# Mutations in a minibinder against a Methanobrevibacter protein adenylyltransferase

The binder covered a surface of the Methanobrevibacter protein adenylyltransferase that ran from a helix bearing exposed hydrophobic and acidic side chains, across a strand, to a cluster of aromatic residues.

Target sequence: MNRKEIAIDFANSLNHPEIEKIILFGSVARGDDTEDSDIDVIIFVANERDEFKINDDVYTKVMDIVCNNMEYISAKIININHYNKYKHNAFYSNVDKEGVILA

Starting binder, 79 residues: SEEEYERLAEELGRLTGSPKVRERALRAYGPYPELIEREFSPEDPEDRPMREYFAEEAEKASPALIRVLRRRIRRLRAQ

Backbone model:
């Protein structure tokens, strides 16, 4: 299973209503990843959320993928309000430009 | 703590017999510090709110990662 397929399956497994958007970015999204590359993913969540439940589920699945696929999804869990307020920052702008929406 | 996480990641590598699992697990400690250093200058006032926010998220992620890794190790030992 290639890295984009791993990222898609990961995103589709997250069934939390607080999740607003999931974006694949970085070298895998650009198509220039190497053996040592992480799979970069941002998970945008509502500001009011069950952080314990979401973090537990996300990181459990990250560790499943480490053990089963020997790949690392570097998952950032980000408040959608922070993204909206600071989307002009170069980092968020670049994520918008190069990113692939997964869910 | 990071030291605790590193011990757990080493144990995971040993239980799975996989140097690659070990390497990937070690990299999984806190996806935010690497991002902060790479993307946000401490000297740029426009980056300060970004650095502060991601540092806060890093503090939330660390105990969750340790908890998840401990749980996986317990499951592997029970097999």
């Amino acid at each position: 299973m290639n890295r984009k397929e791993i990222a898609i399956d990961f995103a589709n497994s997250l069934n939390h209503p607080e999740i607003e958007k999931i974006i694949l970015f970085g070298s895998v999204a650009r198509g220039d990843d190497t053996e040592d590359s992480d799979i970069d993913v941002i998970i945008f969540v509502a500001n009011e959320r069950d952080e314990f439940k979401i973090n537990d589920d996300v990181y459990t699945k990250v560790m499943d993928i480490v053990c089963n696929n020997m790949e690392y999804i570097s998952a950032k869990i980000i408040n959608i309000n922070h993204y909206n307020k600071y989307k002009h920052n170069a980092f968020y702008s670049n994520v918008d430009k190069e990113g692939v929406i997964l869910a | 703590s990071e030291e605790e996480y590193e011990r757990l990641a080493e144990e995971l590598g040993r239980l799975t017999g996989s140097p690659k699992v070990r390497e990937r697990a070690l990299r999984a400690y806190g996806p935010y510090p690497e991002l902060i250093e790479r993307e946000f200058s401490p000297e740029d006032p426009e980056d300060r709110p970004m650095r502060e926010y991601f540092a806060e998220e890093a503090e939330k992620a660390s105990p969750a990662l340790i908890r998840v890794l401990r749980r996986r190790i317990r499951r592997l030992r029970a097999q």

All structures and binding outcomes described here were computed rather than measured. Each mutation was made in the running best, initially the starting binder.

## 1. L35Y

Leu35, in binder helix 2, lay against target Lys76 and Phe91. With L35Y, predicted binding was unchanged. Tyrosine kept only the Lys76 contact, while binder Met50 reached Phe91, perhaps compensating. The mutation was not kept.

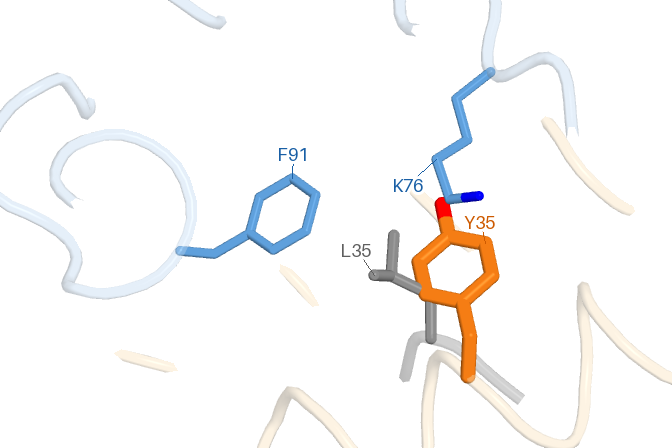
L35Y near target Lys76 and Phe91, with the old side chain gray, the new one orange and target residues blue. In every panel, a dashed line is a polar contact in that particular model; the text goes by what most predictions agree on, which may be fewer bonds.

## 2. R24P

Arg24, in binder helix 2, touched target Val66, Met70, Glu71 and Tyr72, hydrogen-bonded to the Glu35 and Met70 backbones, and sat near the like-charged Arg3. R24P was predicted to be harmless but was not adopted. Proline retained only Val66 and Met70, so relief of charge repulsion may have offset the lost interactions.

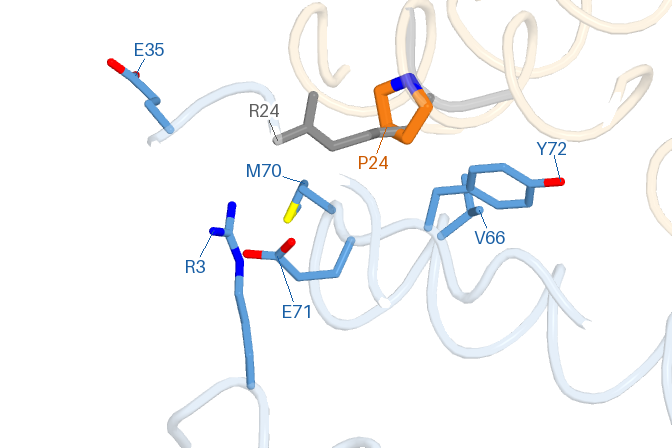
R24P with target Arg3, Glu35, Val66, Met70, Glu71 and Tyr72.

## 3. M50T

Met50, in binder helix 3, nestled among target His82, Tyr86, Asn89 and Tyr92. The M50T variant was predicted to bind far worse and was discarded. Threonine hydrogen-bonded to Asn89 but lost Tyr86, and binder Tyr32 lost its hydrogen bond to target Ile77. A short, polar side chain probably could not fill this aromatic site as flexible methionine had.

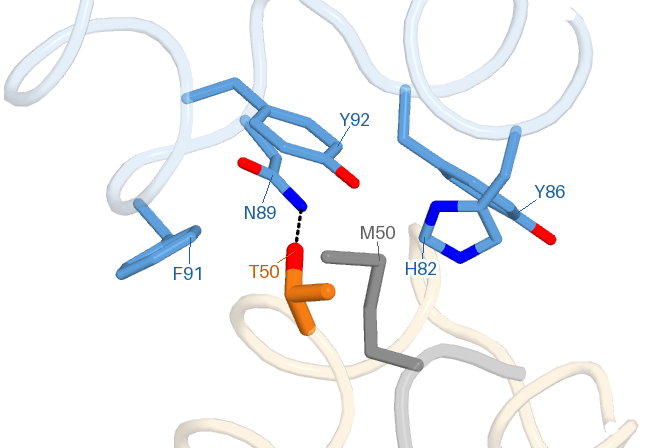
M50T among target His82, Tyr86, Asn89, Phe91 and Tyr92.

## 4. F40I

Phe40, in a binder loop, rested on target Phe91. F40I left predicted binding about the same and was not kept. Isoleucine made no stable target contact, but binder Met50 picked up Phe91, suggesting that neighbors could cover this ring.

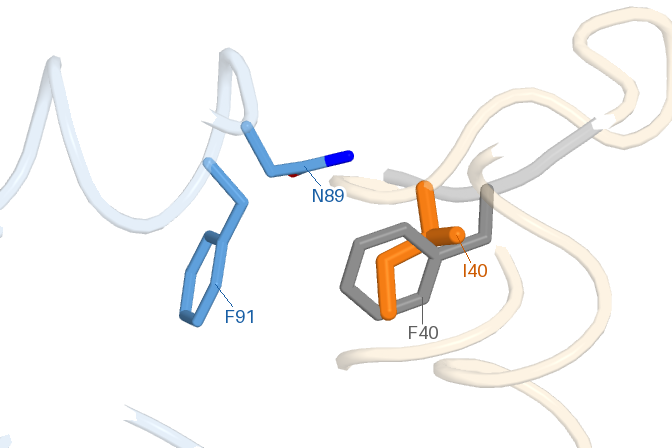
F40I near target Asn89 and Phe91.

## 5. A25V

Ala25, in binder helix 2, only grazed target Met63 and Val66. Predicted binding was unchanged by A25V, and alanine stayed. Valine settled against Met63, but binder Arg24 lost its packing with target Met70 and Glu71, possibly cancelling the gain.

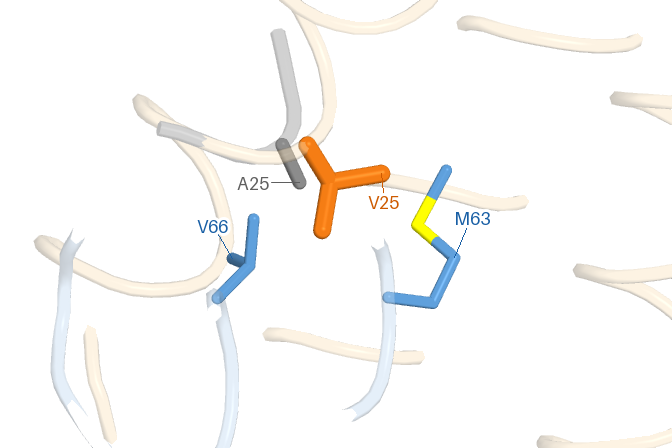
A25V beside target Met63 and Val66.

## 6. Y32R

Tyr32, in binder helix 2, leaned on target Lys76 and hydrogen-bonded to the Ile77 backbone. The Y32R variant was predicted to bind about equally well and was set aside. Arginine held no lasting target contact. New packing by binder Met50, Phe54 and Val68 may have made up the difference.

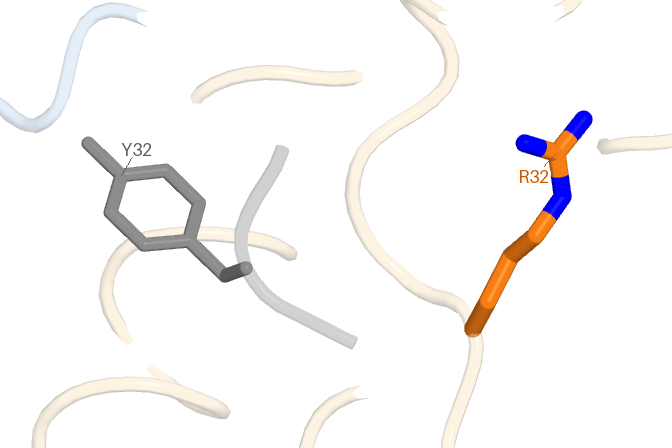
Y32R, with the old binder laid onto the new pose and no target residue close enough to be drawn.

## 7. R24Y

R24Y replaced the binder arginine that lay across target Val66, Met70, Glu71 and Tyr72, close to Arg3. Predicted binding was improved, and this variant became the running best. Tyrosine gave up the backbone hydrogen bonds but preserved the packing, and binder Ala25 gained contact with target Met63. Since proline had also removed the charge without benefit, the gain plausibly came from easing repulsion while keeping the patch covered.

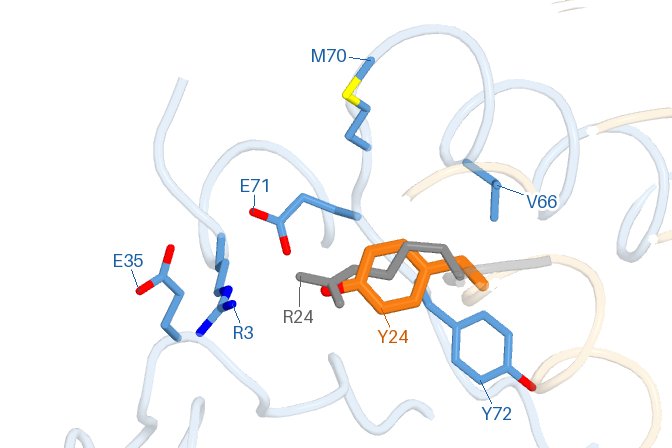
R24Y with target Arg3, Glu35, Val66, Met70, Glu71 and Tyr72.

## 8. L35F

L35F altered the binder leucine that contacted target Lys76 and Phe91. Predicted binding was weaker, so leucine remained. Phenylalanine kept the same partners, while binder Ala25 lost target Met63. The contacts did not clearly explain why this ring was costly when tyrosine had been tolerated in the starting binder.

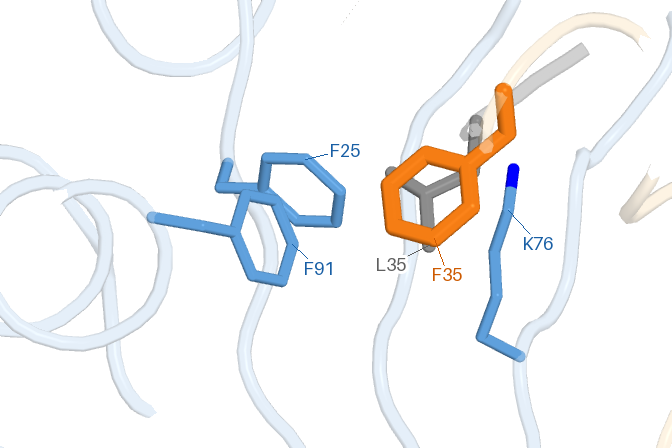
L35F near target Phe25, Lys76 and Phe91.

## 9. A64V

Ala64, in binder helix 3, sat against target Tyr59. A64V made no appreciable difference to predicted binding and was not retained. Valine additionally reached target Phe52, Asn55 and Asp56, where covering polar groups may have offset the extra hydrophobic contact.

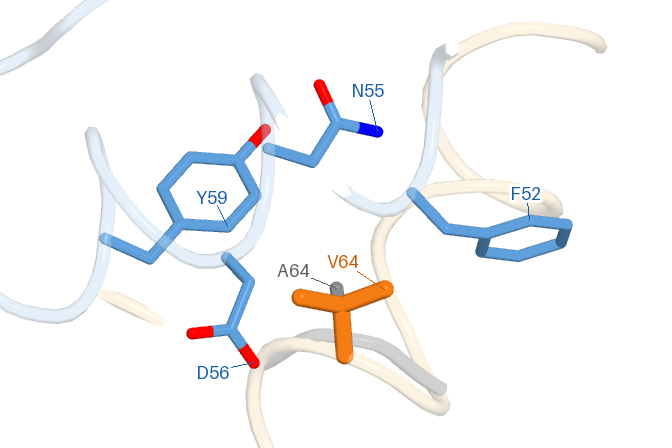
A64V with target Phe52, Asn55, Asp56 and Tyr59.

## 10. P31V

Pro31, in binder helix 2, made only glancing contact with target Tyr72, Ser74, Ala75 and Lys76. The P31V variant was predicted to bind better, and the mutation joined R24Y in the running best. Valine packed against Lys76, and binder Val68 gained target Met63. A closer fit to the lysine's hydrocarbon stem may have helped, as may restoring the backbone NH that proline lacks.

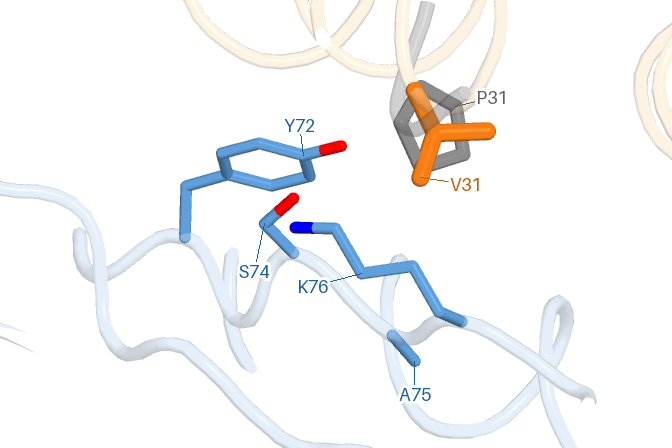
P31V beside target Tyr72, Ser74, Ala75 and Lys76.

## 11. L69T

Leu69, in binder helix 3, touched target Met63. L69T was predicted to be harmless, though it was not carried forward. Threonine scarcely reached Met63, but binder Leu12 now contacted it and binder Arg72 hydrogen-bonded to target Asn68, perhaps balancing the loss.

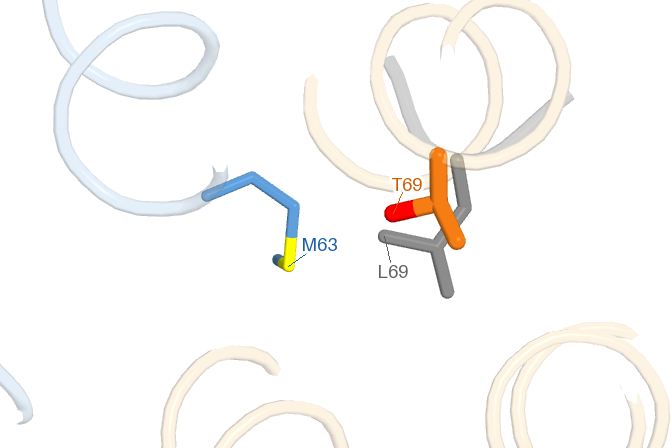
L69T near target Met63.

## 12. R67H

Arg67, in binder helix 3, lay along target Phe52. After R67H, predicted binding was unchanged, and the running best stood. Histidine kept Phe52 and hydrogen-bonded to target Asp56, suggesting that either side chain suited this partly polar site.

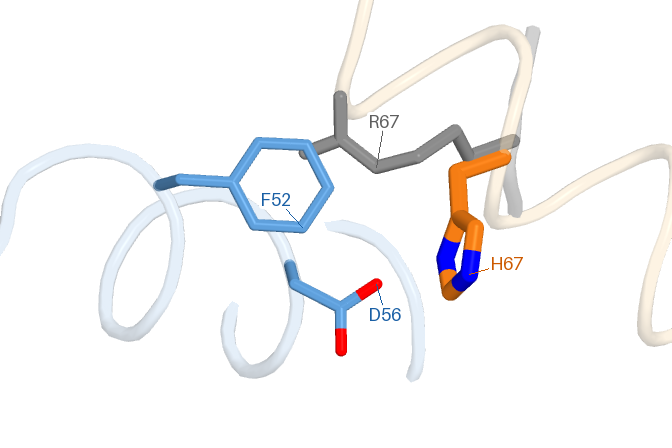
R67H with target Phe52 and Asp56.

## 13. A28D

Ala28, in binder helix 2, abutted target Tyr72. A28D was predicted to be neutral and was not adopted. Aspartate added hydrogen bonding to Tyr72, but binder Arg27 lost its bond to the target Asp36 backbone. That loss, or the cost of stripping water from a carboxylate, may have absorbed any benefit.

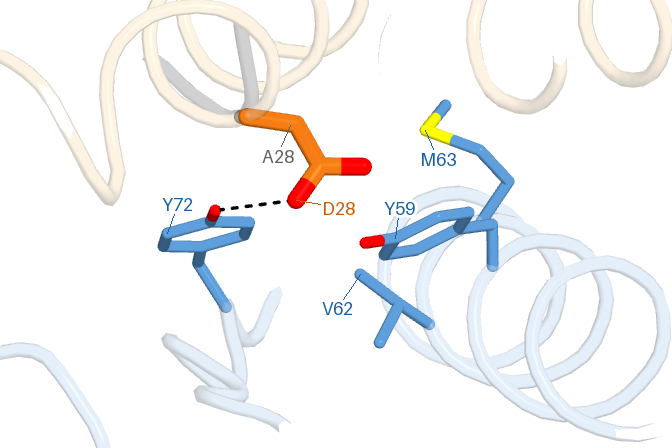
A28D among target Tyr59, Val62, Met63 and Tyr72.

## 14. Y32Q

Binder Tyr32 still engaged target Lys76 and the Ile77 backbone. Y32Q reduced predicted binding and was discarded. Glutamine lost these contacts and merely brushed target Tyr59 and Ala75, while binder Glu57 lost its salt bridge to target Arg49. Arginine had shed the tyrosine's contacts without penalty, so the difference may have lain in less compensating packing or in the changed background.

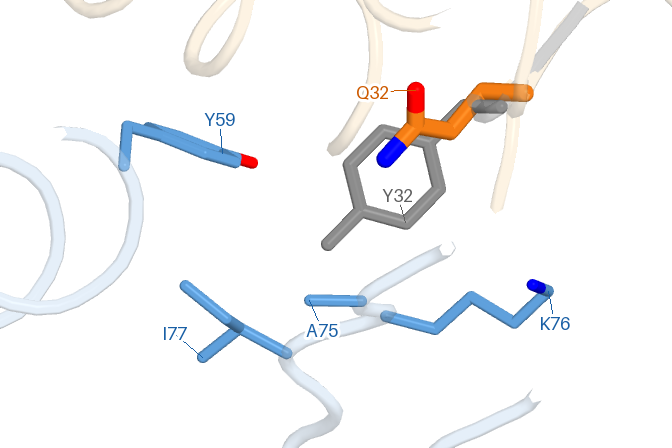
Y32Q near target Tyr59, Ala75, Lys76 and Ile77.

## 15. D47Y

Asp47, in binder helix 3, hydrogen-bonded to target Asn89. Predicted binding stayed level with D47Y, which was not kept. Tyrosine found no steady partner, but binder Asp44 bonded to Asn89, apparently standing in.

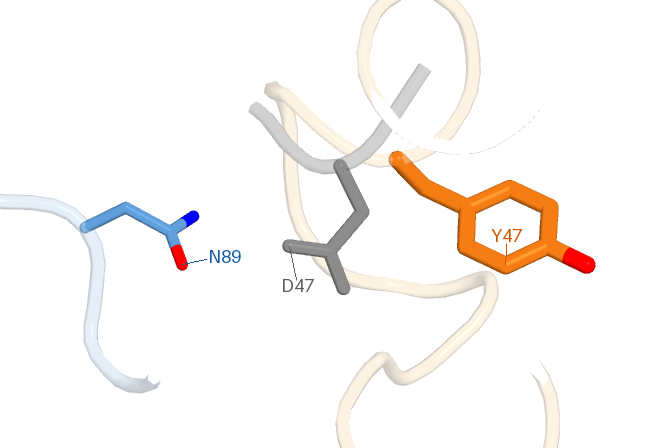
D47Y near target Asn89.

## 16. K60A

Lys60, in binder helix 3, formed a salt bridge with target Glu51 but also lay near target Arg49. K60A left predicted binding unchanged, and lysine was retained. Alanine only skimmed target Glu51 and Asn55, so the losses of attraction and repulsion may have cancelled.

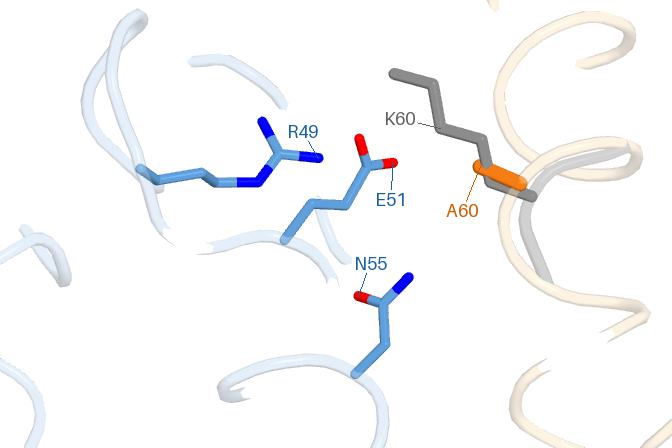
K60A with target Arg49, Glu51 and Asn55.

## The final design and what the predictions favored

The best design overall carried R24Y and P31V. It was predicted to bind far better than the starting binder, with a confidently modelled interface.

Final sequence: SEEEYERLAEELGRLTGSPKVREYALRAYGVYPELIEREFSPEDPEDRPMREYFAEEAEKASPALIRVLRRRIRRLRAQ

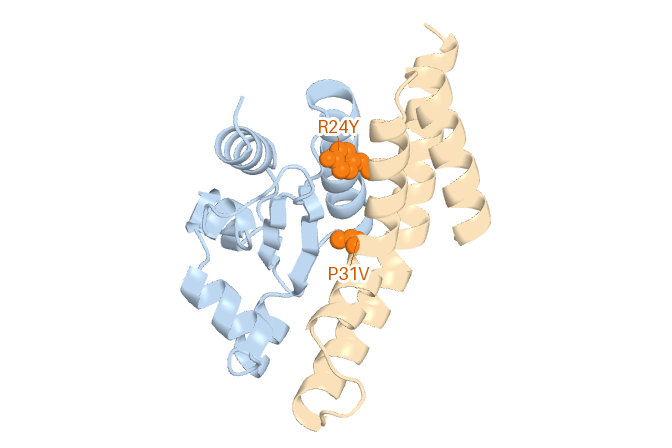
The final complex, with the target pale blue, the binder pale orange and the side chains changed by R24Y and P31V as orange spheres.

In binder helix 2, the predictions favored an uncharged aromatic residue at position 24, covering target Val66, Met70, Glu71 and Tyr72, and a compact hydrophobic residue at position 31 against target Lys76. In helix 3, they favored a long, nonpolar side chain at position 50, reaching target His82, Tyr86 and Tyr92. Binder Ala61, Leu65 and Val68 covered target Tyr59, flanked by salt bridges from binder Glu57, Arg71 and Arg72, although these positions were not varied.

The predictions argued against threonine at binder position 50 above all, and also against glutamine at 32 and phenylalanine at 35, where the original tyrosine and leucine were not bettered. Positions 40, 47, 60 and 69 each tolerated lost contacts, whereas extra packing or hydrogen bonds at 25, 28, 64 and 67 did not by themselves strengthen predicted binding.